Interviewer: The target is molybdenum cofactor guanylyltransferase from Zetaproteobacteria: MIHDCTAVILAGGESKRMGQDKASILFQGQTLLQHSIKQLRPCFENVSVSVRKQRSDTDLRQILDNSENRAPMLGIAAALQAVHTDWIFVVGVDMPFVAHKLLKNMASKRENHDAVAVYSGGFMQPLCCFYRQTCWSKMQQSIQAERRSLKHLLKALNTHIISEHEARLYDPKLQSFVSLNTPTDLKTWSKT

The starting minibinder is: MTKEEKEKALKELKKVRDEVMKALSKVQKRLEKAGNIKGLRAFEKFIMQVIDAFEEIWEEIVK

Structure prediction before any mutation:
């Protein structure tokens, strides 16, 4: 159990390629939201969902982000403001394969930092990432300046960076960063 | 650059990037274990600069 941390599923996105609400897309007989809840509950006492509008398909606490801007930073800032834990773990609803060993390793790196992020595939992974309450003021400054890039935010924070090599020690296949974005992705991963 | 030249360059760049990031991670762990908070913060800023440099080079190659 990862202490003093709320898991926050980002469920407010629509898939242009699939033409529907991402959280409702079926994978192996369950919605992506159902998969995401199932992966997180073993690791987090508190799991919440960030939504654009109230959902009827979950009993999780829902954190409303009804801003006109669709940037994930706004949903993360709203979540930091809504929860009582010092940390949140943010994950996109389209990333249902997060490895528990990697989560625990990331959580162990929180001390003296504002964020814990993995650098994998040539990118920082801001939508599979731990954010501390101390991030909130920097997020508000960026939002007010109309700079909504999480990558730039992570550069301005005291971010602990986990290399891809270290991530593979806990997640050899790097399955944590697989995103189900297209019908081809769903078909590929359904055959496991 | 030809498509083939781009592919070769990106493959070598990825190899260099993976080795560099692995080496940086070792120094990061030593600073963390030593409790050197100021050194760790300075080094993590350096890691971010290295990441930016790799991203810029990558973008120039794929153009």
């Amino acid at each position: 159990m990862i202490h003093d941390c709320t898991a926050v599923i980002l469920a407010g996105g629509e898939s242009k390629r699939m033409g529907q609400d991402k959280a409702s897309i079926l994978f192996q007989g369950q919605t992506l939201l159902q998969h995401s809840i199932k992966q997180l509950r073993p690791c987090f006492e508190n799991v919440s969902v960030s939504v654009r509008k109230q959902r009827s398909d979950t009993d999780l606490r829902q954190i409303l982000d009804n801003s006109e801007n669709r940037a994930p930073m706004l949903g993360i800032a709203a979540a930091l403001q809504a929860v009582h834990t010092d940390w949140i773990f943010v994950v996109g609803v389209d990333m249902p394969f997060v490895a528990h060993k990697l989560l625990k390793n990331m959580a162990s790196k929180r001390e003296n930092h504002d964020a814990v992020a993995v650098y994998s595939g040539g990118f920082m992974q801001p939508l599979c990432c731990f954010y501390r309450q101390t991030c909130w003021s920097k997020m508000q400054q960026s939002i007010q300046a109309e700079r909504r890039s999480l990558k730039h935010l992570l550069k301005a924070l005291n971010t602990h960076i986990i290399s891809e090599h270290e991530a593979r020690l806990y997640d050899p296949k790097l399955q944590s960063f697989v995103s189900l974005n297209t019908p081809t992705d769903l078909k590929t991963w359904s055959k496991t | 650059m030809t498509k083939e030249e781009k592919e070769k360059a990106l493959k070598e760049l990825k190899k260099v990037r993976d080795e560099v990031m692995k080496a940086l991670s070792k120094v990061q762990k030593r600073l963390e274990k030593a409790g050197n908070i100021k050194g760790l913060r300075a080094f993590e800023k350096f890691i971010m600069q290295v990441i930016d440099a790799f991203e810029e080079i990558w973008e120039e190659i794929v153009k």

Designer: Nothing here is measured in a lab; the structures and every outcome are computed predictions.

Interviewer: The binder's Glu32 forms a salt bridge with target Lys109, and its Leu40 grazes target His113. Would E32Q with L40V tighten or loosen the grip?

Designer: Loosen it, the prediction says, so the starting design remains our reference. Gln32 hydrogen-bonds to target His160 instead, and binder Ile37 loses target Asn112. Either substitution could be responsible.

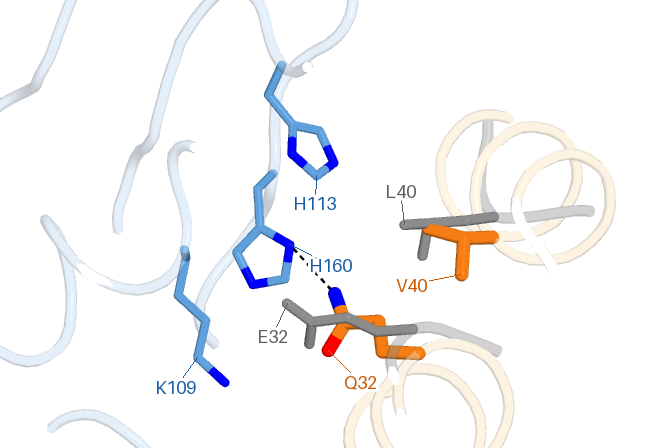
E32Q and L40V, with old side chains gray, new ones orange, and target Lys109, His113 and His160 blue. Here and below, any dashes link polar atoms that lie close in one sampled model; the discussion ignores those that don't recur across predictions.

Interviewer: Binder Ile37 rests against target Asn112, while binder Glu44 hydrogen-bonds to target His113 and His160. Is I37V with E44R expected to enhance or reduce affinity?

Designer: Expected to reduce it. Val37 has no stable contact, and Arg44 bonds to the target's Asn158 and Leu157 backbone, which may be a poor exchange for the histidines.

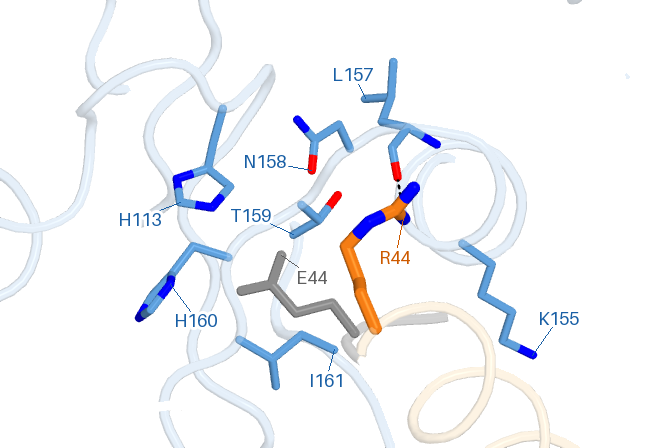
E44R with target His113, Leu157, Asn158 and His160.

Interviewer: Binder Gln28 lies against target His160 and bonds to the backbone of target Ile161. Does Q28R, with E44N at the histidine contact, improve binding, or is it a liability?

Designer: It's a large predicted liability. The mutant has no reliable placement on the target, so there are no new contacts to explain why.

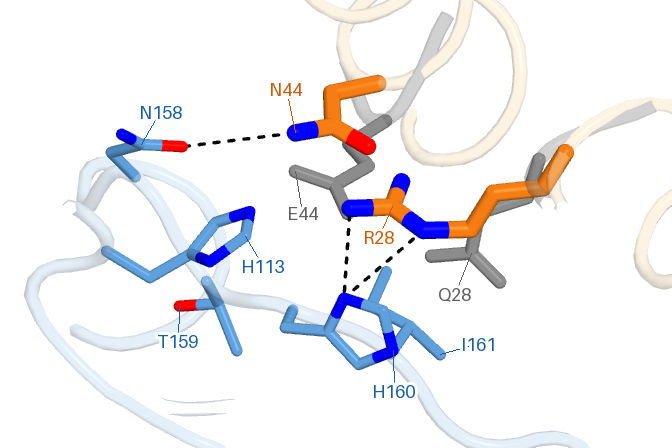
Q28R and E44N with target His113, His160 and Ile161.

Interviewer: Binder Arg17 leans on target Tyr119, and binder Glu55 pairs with target Lys151. How would you describe the impact of R17Q with E55R?

Designer: Strongly negative, most likely. The modelled placement is again uncertain. Arg55 would put a positive charge by that lysine, so repulsion is plausible, though R17Q may contribute.

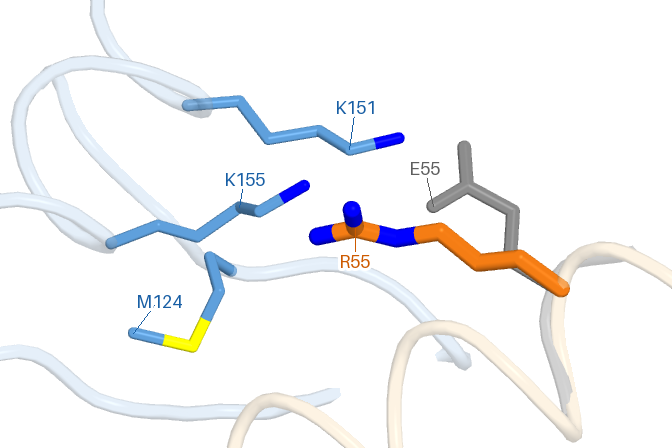
E55R laid onto the earlier design's pose, with target Met124, Lys151 and Lys155.

Interviewer: Binder Lys14 has no stable contact, while binder Met48 touches target Leu154, Lys155, Thr159 and Ile161. Should the mutant with K14A and M48W bind worse than the reference?

Designer: No, it is predicted to bind better, and it becomes the reference. Trp48 spans target Met124, Lys151, Leu154, Lys155 and Ile161. Its broad ring probably covers these hydrophobic side chains and lysine stems more fully. Ala14 makes no lasting contact, but I can't exclude a contribution.

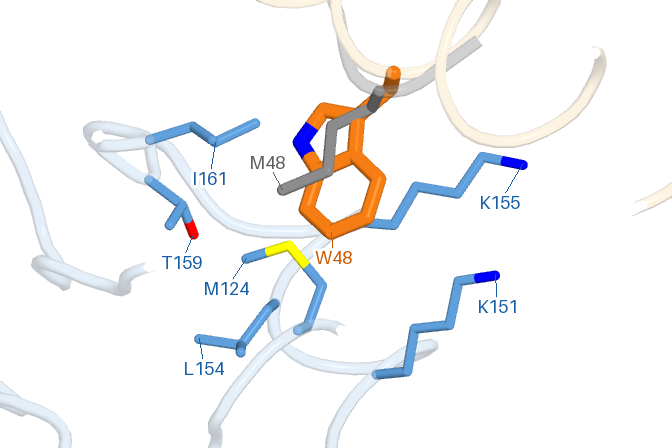
M48W with target Met124, Lys151, Leu154, Lys155 and Ile161.

Interviewer: The binder's Ser25 and Glu44 hydrogen-bond to target Ser163 and His113, respectively. Would S25Q with E44G be considered affinity-maturing?

Designer: No, predicted affinity erodes sharply. Gln25 bonds to target Ser163 and Glu166, but Gly44 loses the histidine. That loss, with glycine's tendency to destabilize helices, probably outweighs any gain.

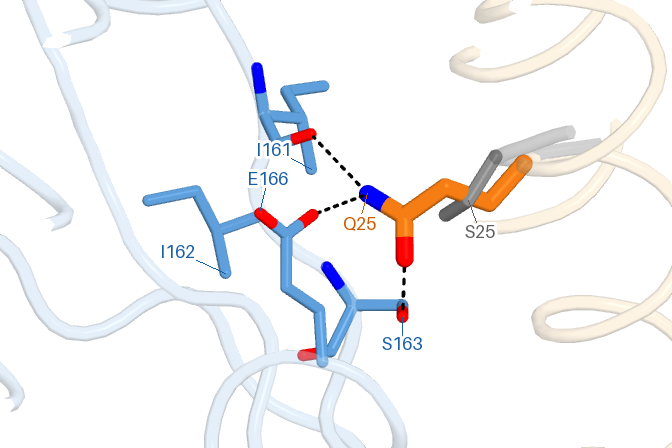
S25Q with target Ser163 and Glu166.

Interviewer: Binder Met21 sits against target Tyr119, and binder Glu55 pairs with target Lys151. Would M21L with E55T tighten or loosen the grip?

Designer: Loosen it, as modelled. Leu21 still reaches the tyrosine, but Thr55 has no stable partner, and binder Arg17 loses target Gly122. The missing salt bridge is my main suspect.

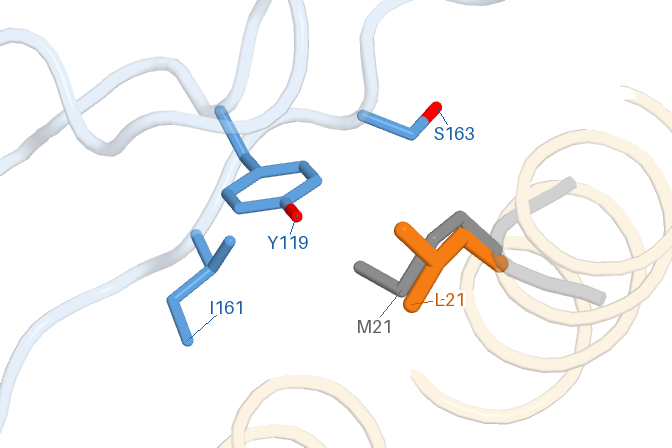
M21L with target Tyr119, Ile161 and Ser163.

Interviewer: Binder Lys29 has no consistent contact in the reference. Is K29N expected to be affinity-enhancing or affinity-reducing?

Designer: Expected to be enhancing, and it joins the reference. Asn29 hydrogen-bonds to target Lys109, and the binder's Ser25 and Gln28 gain bonds to target Glu166 and His160. A neutral amide probably suits the neighborhood of a target lysine better than another positive charge does.

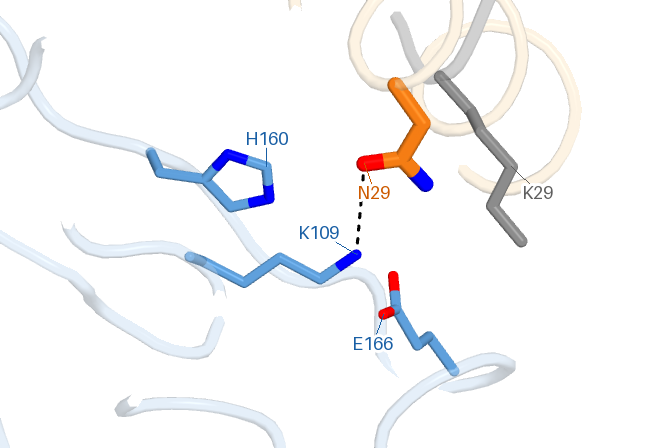
K29N with target Lys109, His160 and Glu166.

Interviewer: Binder Glu44 still bonds to target His113. Does E44D alone improve binding, or is it a liability?

Designer: It's a major liability in the prediction. Asp44 only brushes the histidine, and the binder's Gln28 and Glu32 lose their bonds to target His160. The charge is unchanged and the side chain is one carbon shorter, so reach appears to matter.

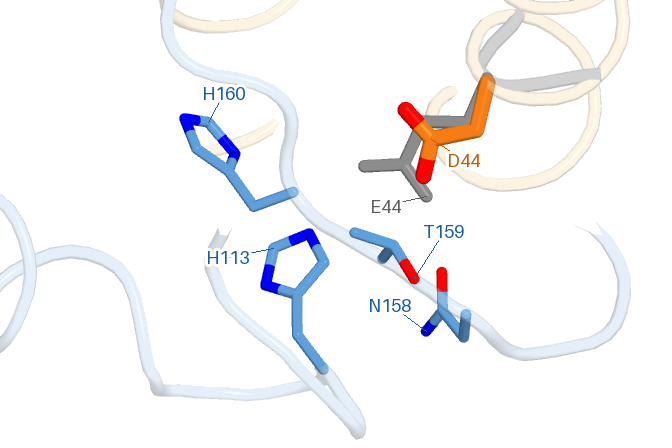
E44D with target His113, Asn158, Thr159 and His160.

Interviewer: Binder Leu40 skims target His113, and binder Ile51 meets target Tyr119. What impact would L40F with I51V have?

Designer: A strongly negative one, by prediction. Phe40 presses against the histidine and Val51 keeps the tyrosine, but binder Glu32 loses target His113, and the same two bonds to target His160 disappear. The ring may crowd this polar patch, though the smaller valine could also cost something.

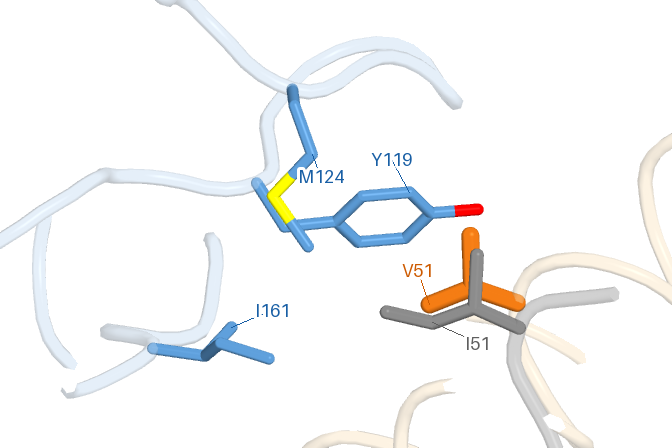
I51V with target Tyr119, Met124 and Ile161.

Interviewer: Binder Arg17 contacts target Tyr119 and Gly122, while binder Arg41 bonds to the target's Asn158 and Asn112 backbone. Should R17Y with R41K bind worse than the reference?

Designer: Yes, it is predicted to be far worse. Tyr17 hardly reaches target Tyr119, which binder Met21 also loses, and Lys41 makes neither bond. Lysine probably can't reproduce arginine's spread of hydrogen-bond donors, but the two substitutions' effects aren't separable.

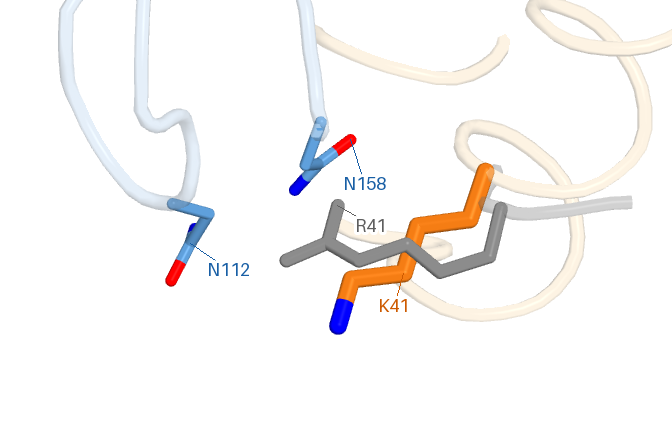
R41K with target Asn112 and Asn158.

Interviewer: E44S with E55I replaces the binder's partners for target His113 and Lys151. Would that mature affinity?

Designer: No, computed affinity falls steeply. Ser44 merely grazes target Thr159, and Ile55 offers the lysine no charge. Losing both polar anchors is the likely cause.

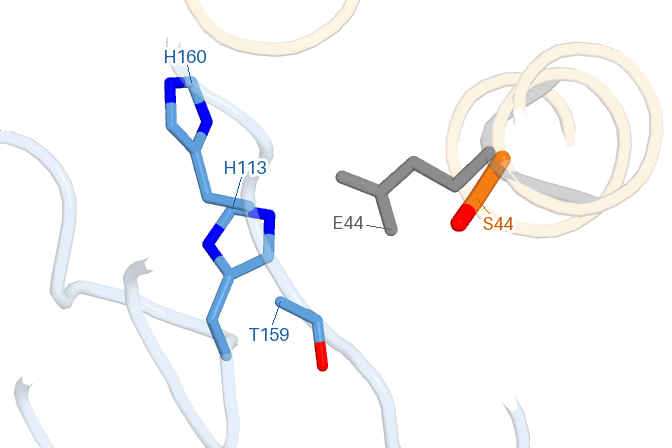
E44S with target His113, Thr159 and His160.

Interviewer: Binder Leu40 makes only glancing contact with target His113. Would L40W alone tighten or loosen the grip?

Designer: Loosen it greatly, as modelled. Trp40 settles against the histidine, but the binder's Gln28 and Asn29 lose their bonds to target His160, Ile161 and Lys109. As with phenylalanine, bulk here seems to disrupt the surrounding hydrogen bonds.

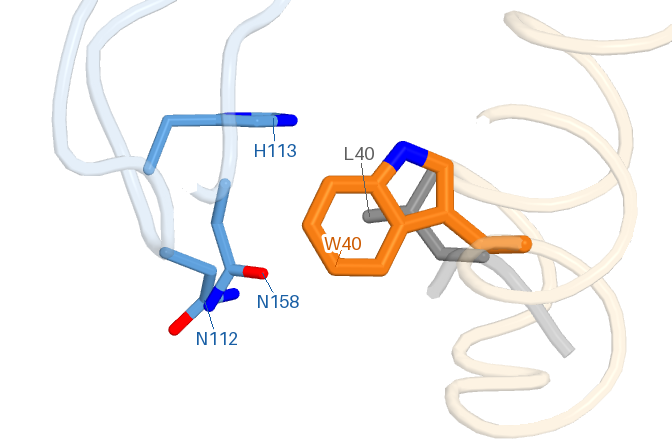
L40W with target Asn112, His113 and Asn158.

Interviewer: Binder Glu32 now touches target His113 and bonds to target His160, while binder Ile47 rests on target Ile161. Is E32N with I47M expected to enhance or reduce affinity?

Designer: Expected to enhance it, so this mutant becomes the reference. Asn32 keeps target His113 and bonds to target Asn112, and Met47 keeps target Ile161. Binder Asn29 takes over from binder Gln28 in bonding to target His160. The polar network may fit better, or flexible methionine may pack better.

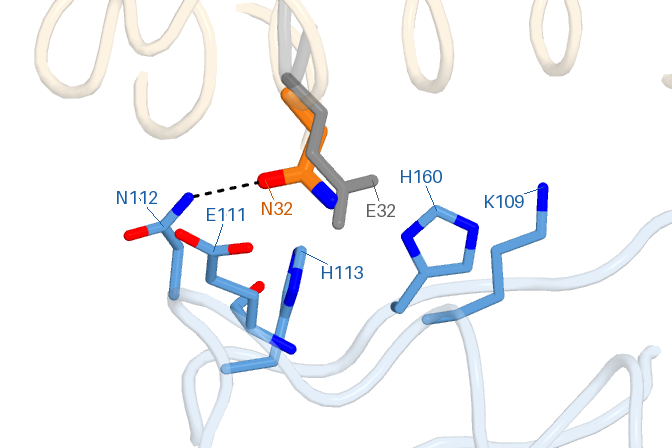
E32N with target Asn112, His113 and His160.

Interviewer: Binder Lys22 lies against target His165, and binder Ser25 bonds to target Glu166. How would you describe the impact of K22T with S25R?

Designer: Strongly negative, the prediction says. Thr22 keeps its histidine contact, and Arg25 forms a salt bridge with the glutamate. It also bonds to the target's His160 and Ile161 backbone, while the binder's Asn29 and Gln28 lose those bonds. That displacement, plus a positive charge near target Lys109, may explain the drop.

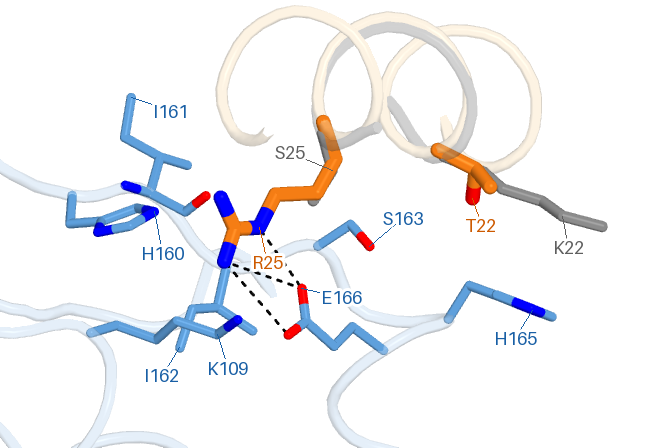
K22T and S25R with target Lys109, His160, Ile161, His165 and Glu166.

Interviewer: Which design comes out best overall?

Designer: The one carrying K14A, K29N, E32N, I47M and M48W. It is predicted to bind far better than the start, with a confidently modelled interface: MTKEEKEKALKELAKVRDEVMKALSKVQNRLNKAGNIKGLRAFEKFMWQVIDAFEEIWEEIVK

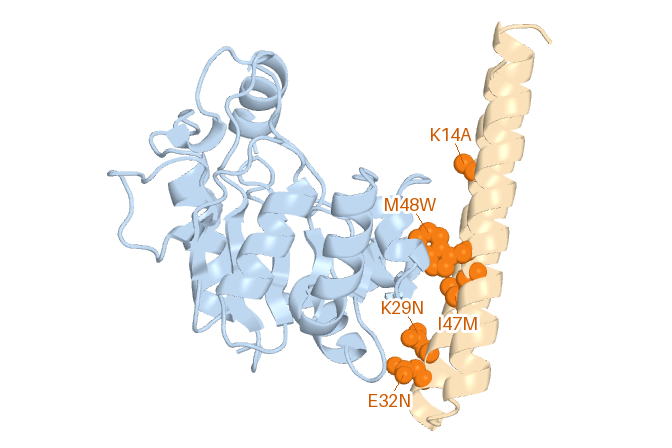
The final complex, with the target pale blue, the binder pale orange and side chains that differ from the start as orange spheres.

Interviewer: What does this target want from a binder?

Designer: The predictions favor a hydrophobic center, with tryptophan at binder position 48 over target Met124, Leu154 and Ile161, and methionine beside it at 47. The binder's Arg17, Met21 and Ile51 gather around target Tyr119.

Around that center, they favor polar side chains of particular lengths. On the binder's first helix, that means small Ser25 and neutral amides at 28, 29 and 32. On its second, Glu44 reaches target His113, Arg41 bridges target Asn112 and Asn158, and acids at 52 and 55 meet target Lys155 and Lys151.

They disfavor shortening binder Glu44 or placing a bulky aromatic at 40. Arginine at 25, lysine at 41 and losing the acid at 55 also look unfavorable, though each appears only alongside another substitution. A new contact seems worth little if it costs the hydrogen bonds around it.